A binder for this site on the DUF1492 domain-containing protein faced a problem of mixed chemistry. The surface was mostly helical, and its leucine and aromatic side chains lay among acidic and basic ones. Covering the nonpolar groups meant approaching charges that could be costly to remove from water without a partner. All structures and outcomes described here were computed, so each verdict reflects how a structure prediction model saw the interface and none comes from an experiment.

The target sequence was: MRFHWLKDYQELDEQILYLKWNLNKSKLELNRWVCGDLANVRIEKNSRTSSLEENIQKIENELELLIEQKEEMLLLIDSFSGIDNQIVKMKYVDQMSLEDIAESVGYSSSYVRQRHAEIRKTLNFLDEYEHRQADRLKKENEIDFYNSEKYKEQLSLF

The starting design, a 63-residue minibinder, was: QKKLSKKQRRALALQLKLLAAQSMQKNGGGFTDEEIAEFFKAAEEGDEEAAKKFKEIIKKRSQ

Here is the predicted structure of the unmutated complex.
């Protein structure tokens, strides 16, 4: 699941830029209500600044999550070495075709397609492994929660 | 004592995962789920020496 995100790297990067723009716009509007030409509209100021501050916090929270996703994608890409690292960067960050990648790095299109197919098999394995591990941890947490609730119920009988 | 940071542990864990997966492709199934979990545990705990040892084991099996 997270490794399928490589296909969406440009969309993620564009969404981060949009949220940064929206955050800056929202902060400039807040400044107009607090310090600028809207500061003397007292009743509307209090309602508008409270709503705007809430929206700013939501944007900041979402931006933090998306930046963390982007960093994780870059960590994944940098974990490949040699020609595989170049193929992954050019394919998913620069959005090049496999033919254009082959021309750029000086290898045959057949070889680059073979390497890319092996890269995809590796990413699918990691996705499947992490999905299984997440399911195991979820089941373990459900058991721990159930046992914790049982203990609390026993204490409340005293 | 030099413990790896949270970001360094994530990077090391990803490198170990990739090396193990590449070894499995080359050797037709080289590592069990328990072996892979052991590699990640070493990286997540910041045990750099154990993680280096596991990197060497994975690379040797990939050859």
């Amino acid at each position: 699941m997270r490794f399928h995100w490589l296909k969406d790297y440009q969309e993620l990067d564009e969404q981060i830029l949009y949220l940064k723009w929206n955050l800056n716009k929202s902060k400039l509007e807040l400044n107009r209500w607090v310090c600028g030409d809207l500061a003397n509209v007292r009743i509307e100021k209090n309602s508008r600044t409270s709503s705007l501050e809430e929206n700013i916090q939501k944007i900041e929270n979402e931006l933090e999550l998306l930046i963390e996703q982007k960093e994780e994608m870059l960590l994944l890409i940098d974990s490949f070495s040699g020609i595989d690292n170049q193929i992954v960067k050019m394919k998913y960050v620069d959005q090049m075709s496999l033919e254009d990648i082959a021309e750029s790095v000086g290898y045959s299109s057949s070889y680059v397609r073979q390497r890319h197919a092996e890269i995809r098999k590796t990413l699918n394995f990691l996705d499947e492994y992490e999905h299984r591990q997440a399911d195991r941890l979820k089941k373990e947490n459900e058991i721990d929660f159930y046992n914790s609730e049982k203990y609390k119920e026993q204490l409340s009988l005293f | 004592q030099k413990k790896l940071s949270k970001k360094q542990r994530r990077a090391l864990a990803l490198q170990l995962k990739l090396l193990a997966a590449q070894s499995m492709q080359k050797n037709g199934g080289g590592f069990t789920d328990e072996e892979i979990a052991e590699f990640f545990k070493a990286a997540e705990e910041g045990d750099e020496e154990a993680a280096k040892k596991f990197k060497e084991i994975i690379k040797k099996r990939s050859q």

The binder's first helix ran from the target's E72, L75 and L76, past S79 and F80, to K121, T122 and F125. Its second helix lay against the target's F125 and Y129. Every replacement was made in the binder and compared with the current lead, which was initially the starting design.

Trial 1 introduced Q25->E, and the predicted effect was negative. In the first helix, the glutamine had rested against the target's K121 and formed hydrogen bonds to T122 and the backbone of E118. The variant could not be placed on the target with confidence. Glutamate keeps the shape of glutamine but cannot donate a hydrogen bond, and its charge may have been unwelcome near E118.

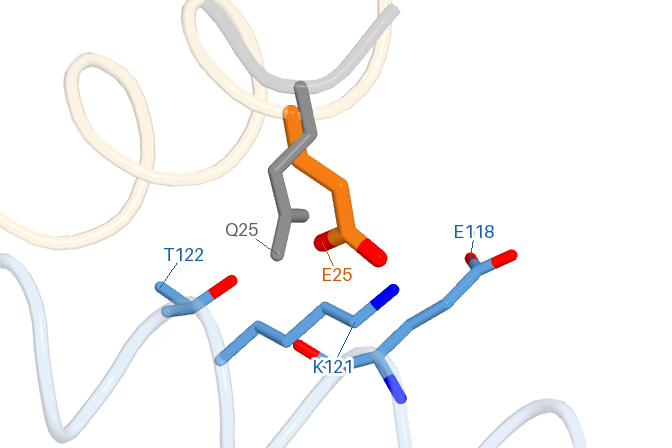
Q25->E laid onto the earlier pose near target E118, K121 and T122, with the old side chain in gray, the new one in orange and target residues in blue. Here and below, any dashes link polar atoms that lie close in one sampled model; the description keeps to bonds found in a majority of the models.

Trial 2 combined L18->I with D33->I, a pair predicted to be tolerated. Isoleucine at 18 met the target's S79 and F80 as leucine had. In the second helix, D33 had lain against the target's Y129 and paired with R132, whereas I33 only grazed R132. That salt bridge therefore seemed dispensable, at least in this combination. The pair was not retained.

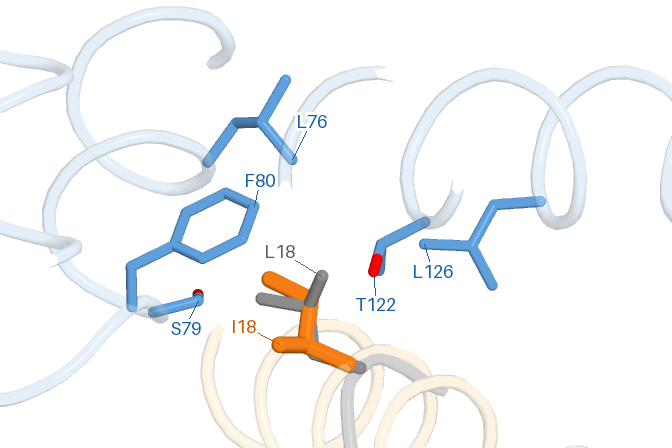
L18->I with target L76, S79, F80, T122 and L126.

In trial 3, Q25->M ranked level with the current lead and was set aside. Methionine gave up the glutamine's hydrogen bonds but lay against the target's K121 and T122, while the binder's L18 also reached T122. Nonpolar contact could apparently stand in for those bonds, which suggested that glutamate had suffered more from its charge than from their loss.

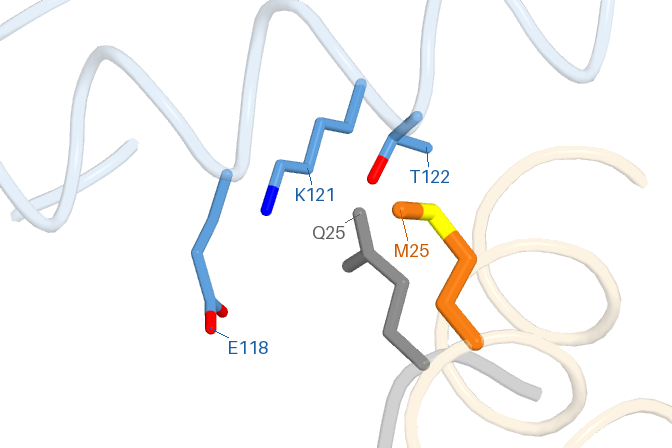
Q25->M beside target E118, K121 and T122.

The predicted effect of L14->M, in trial 4, was neutral. Both side chains sat against the target's L75 and L76, as expected of an exchange between nonpolar residues of similar size. Salt bridges from the binder's K7 to target E71 and from its D33 to target R132 disappeared without evident cost. Leucine stayed in place.

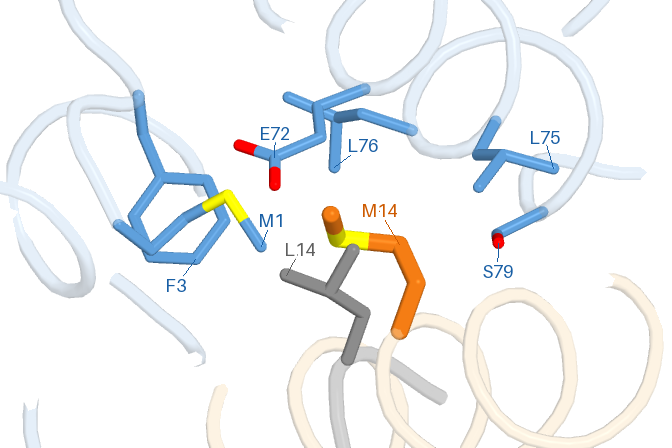
L14->M among target M1, F3, E72, L75, L76 and S79.

Trial 5 paired Q25->E with F40->I and scored below the current lead. No reliable binding arrangement emerged, so the contacts of Q25 and that of F40 with the target's Y129 had no counterparts to inspect. Because Q25->E had done the same alone, little could be learned about isoleucine at 40.

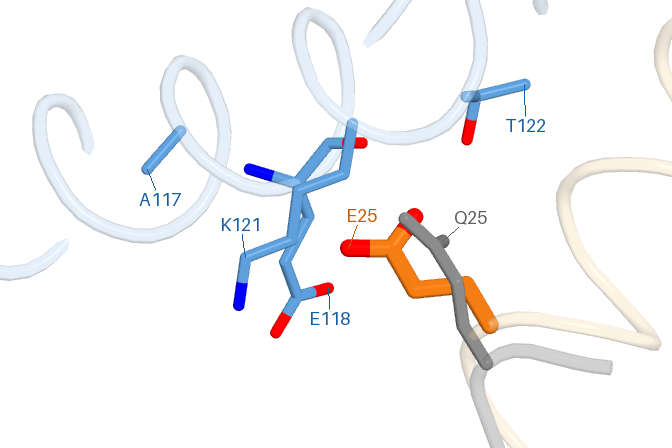
Q25->E superposed on the earlier pose, with target A117, E118, K121 and T122.

K17->L, tested in trial 6, was predicted to be damaging. This first-helix lysine had laid its hydrocarbon stem along the target's L126, Y129 and E130 and formed a salt bridge with E130. With leucine, the position of the binder became uncertain. The site probably called for both features of lysine, a long nonpolar stem and a positive tip.

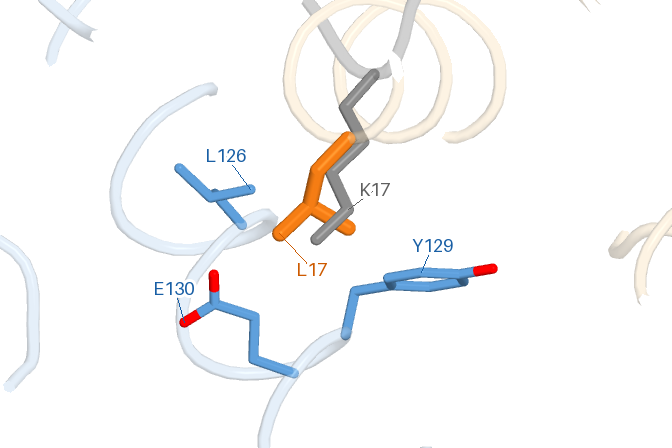
K17->L near target L126, Y129 and E130.

Trial 7 made the replacement L14->V, which left the ranking essentially unchanged and was not kept. The smaller valine still touched the target's L75 and L76. The binder's R10 gained a hydrogen bond to the backbone of target E68, while its K7 lost the pairing with E71. Position 14 thus appeared to accept nonpolar side chains of several shapes.

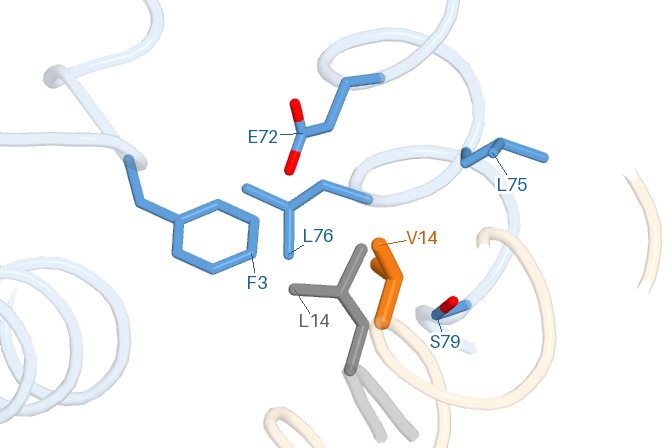
L14->V with target F3, E72, L75, L76 and S79.

In trial 8, A37->D ranked better. Alanine in the second helix had scarcely reached the target's Y129 and Q133. Aspartate formed hydrogen bonds to both, lay against Y129 and made a salt bridge with R136. A short carboxylate evidently suited this cluster of hydrogen-bond donors and positive charge. The variant became the current lead.

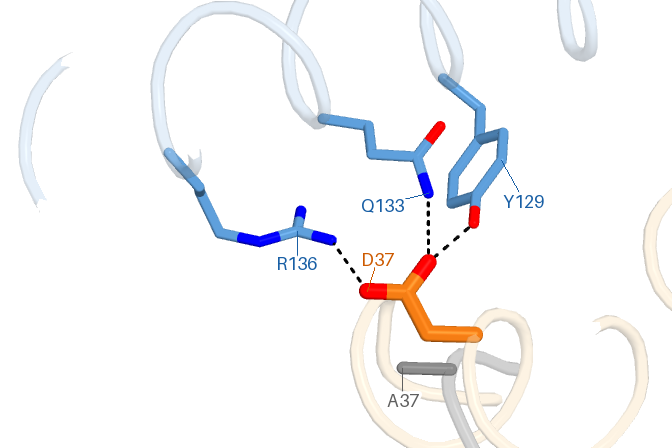
A37->D facing target Y129, Q133 and R136.

Trial 9 brought together A11->L and Q25->V, and the predicted effect was positive. In the first helix, alanine had touched only the target's L75, whereas leucine extended to D78 and S79. Valine traded the glutamine's hydrogen bonds for contact with the target's F125 and stayed against K121. The binder's Q22 also settled against target T122. Broader nonpolar coverage was a plausible explanation, although neither replacement could be credited separately. Both were carried forward.

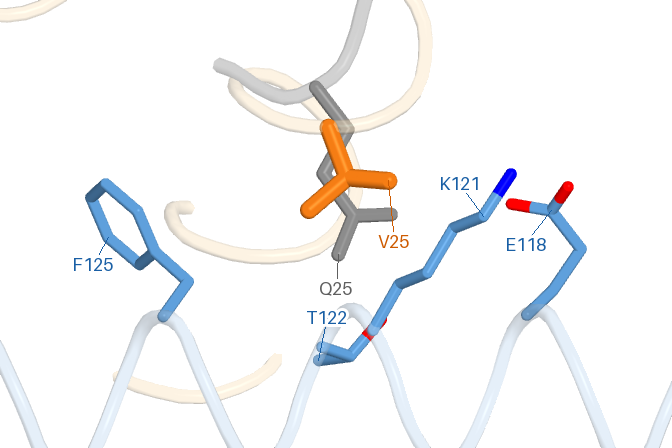
Q25->V beside target E118, K121, T122 and F125.

The combination of R10->L, L11->A and L18->M in trial 10 scored about even with the current lead. Leucine at 10 exchanged a salt bridge with the target's E72 for nonpolar contact with E72 and L75, and alanine at 11 withdrew from D78 and S79. Methionine at 18 kept the target's S79 and F80 and added L76, T122 and L126. Gains and losses may have cancelled, and none of these replacements was adopted.

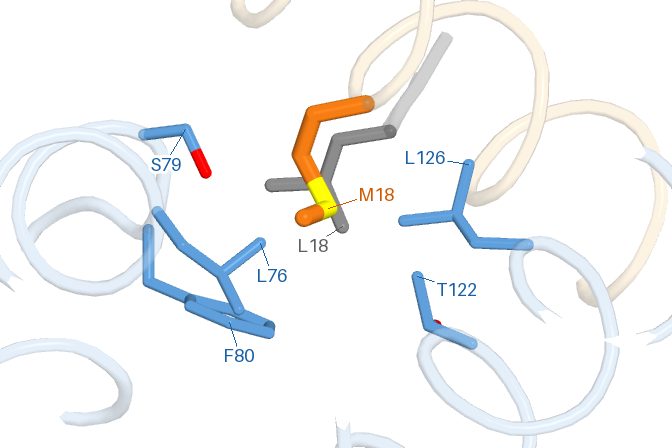
L18->M among target L76, S79, F80, T122 and L126.

Trial 11 joined Q15->E to D37->F and ranked worse. Glutamate at 15 touched the target's S79 just as glutamine had. Phenylalanine at 37 leaned on the target's Q133 and R136 but could make neither the aspartate's hydrogen bond to Y129 nor its salt bridge with R136. Losing those interactions was a likely cause, though the new charge at 15 could have contributed.

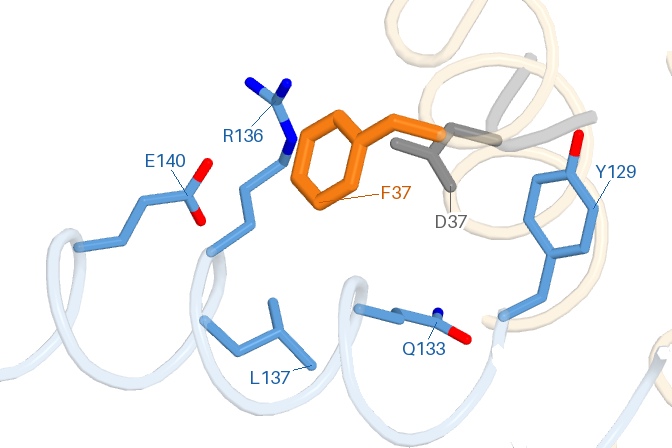
D37->F with target Y129, Q133, R136, L137 and E140.

In trial 12, A21->G, D33->M and E38->R were together predicted to be advantageous. Alanine in the first helix had rested on the target's F125 and L126, while glycine only brushed T122 and F125. Methionine at 33 gave up salt bridges to the target's R132 and R136 and lay against Y129. Neither residue at 38 made lasting contact with the target. Covering the tyrosine ring may have helped, but the contributions could not be separated. All three entered the current lead.

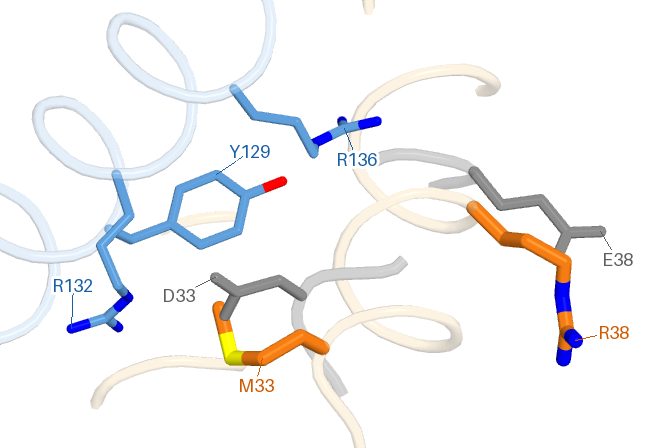
D33->M and E38->R, shown with target Y129, R132 and R136.

Trial 13 comprised M24->V, F40->M and K59->E, and its predicted effect was negative. Valine at 24 preserved the contact with the target's F125, and position 59, in the third helix, stayed clear of the target with either residue. Methionine at 40 failed to maintain the phenylalanine's contact with target Y129. This visible loss suggested a role for the aromatic ring, without excluding effects of the other replacements.

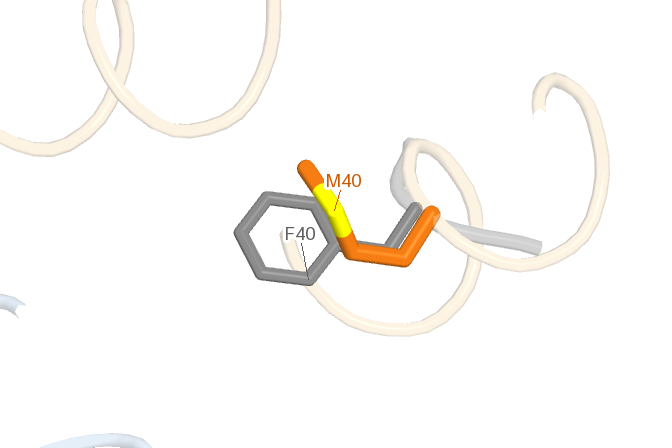
F40->M with the old binder laid onto the new pose and no target residue close enough to be drawn.

With I36->T, D37->Y and F40->L, trial 14 scored far below the current lead. I36 had lain against the target's F125 and Y129, D37 had bonded to Y129, Q133 and R136, and F40 had also rested on Y129. The variant yielded no dependable model of the complex. Altering so much of the second helix's binding face probably removed its hold around the tyrosine, but no single replacement could be blamed.

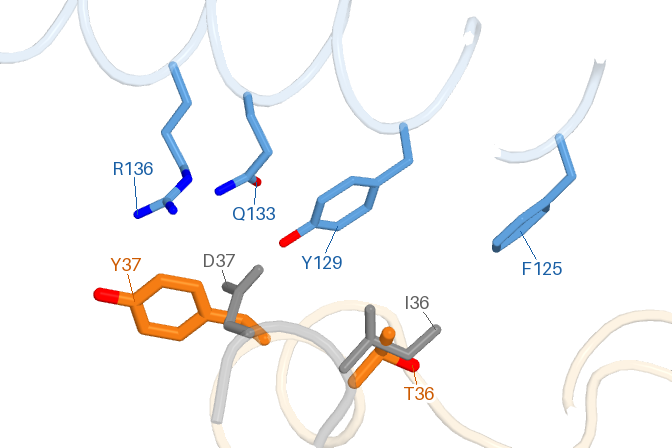
D37->Y and I36->T laid onto the earlier pose, near target F125, Y129, Q133 and R136.

Trial 15 introduced N27->E, which ranked better and was carried forward. Neither side chain at this loop position touched the target persistently. Elsewhere, the binder's V25 gained contact with target T122 and its F40 with L126, while its L14 left L76 and its E44 approached the like-charged E130. These mixed shifts did not clearly explain the gain, which was presumably indirect.

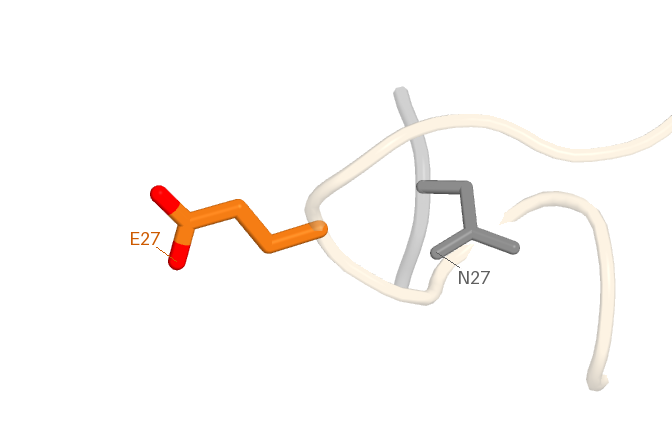
N27->E, with no target residue near enough to be drawn.

L14->M and Q15->R, combined in trial 16, were predicted to be severely damaging. Methionine reached the target's F3 and L76 in addition to L75, and arginine kept the glutamine's contact with S79. However, the binder's K7 lost the target's L75, and its L11 lost D78 and S79. Since L14->M had been tolerated in an earlier background, suspicion fell on the arginine, or on the pair, for disturbing the seating of the first helix.

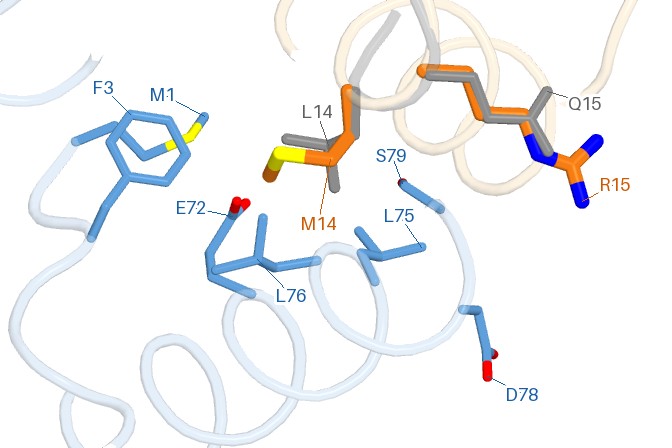
L14->M and Q15->R with target M1, F3, E72, L75, L76, D78 and S79.

In trial 17, I57->E ranked far worse. Neither residue at this third-helix position made steady contact with the target, and the only loss at the interface was between the binder's V25 and target T122. The contacts hardly accounted for so large a fall. One possibility was that isoleucine supported the binder's own hydrophobic core, where a charge would be disruptive.

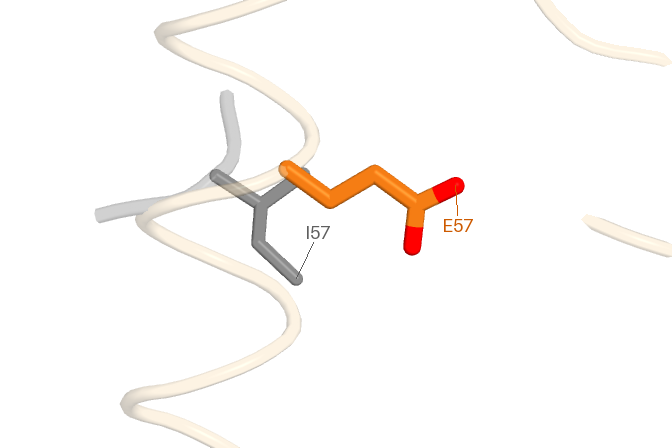
I57->E, with no target residue within drawing range.

The best design overall was the one from trial 15, carrying A11->L, A21->G, Q25->V, N27->E, D33->M, A37->D and E38->R. It ranked far better than the starting design, and its interface was predicted with confidence.

Its sequence was: QKKLSKKQRRLLALQLKLLAGQSMVKEGGGFTMEEIDRFFKAAEEGDEEAAKKFKEIIKKRSQ

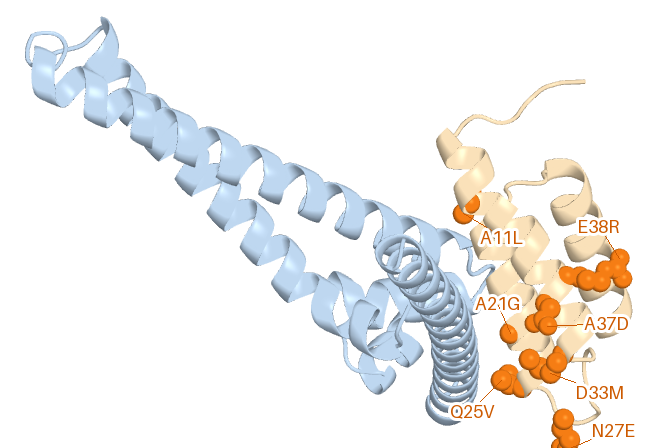
The final complex, with the target in pale blue, the binder in pale orange and side chains that differ from the start as orange spheres.

Taken together, the predictions favored a largely nonpolar binding face with a few well-matched charges. On the first helix, nonpolar residues at 11, 14 and 18 covered the target's L75, S79 and F80, with some freedom of shape. Position 24 met the target's F125, and an uncharged residue at 25 suited K121 and T122. Lysine was preferred at 17, opposite target E130. On the second helix, M33, I36 and F40 gathered around the target's Y129, and aspartate at 37 supplied a hydrogen bond to it. Glutamate was favored at loop position 27, for reasons that remained unclear.

The predictions argued against glutamate at 25 or 57 and against leucine at 17. Less firmly, because the evidence came from combined replacements, they also discouraged a charge at 15, an aromatic residue at 37 and the loss of phenylalanine at 40.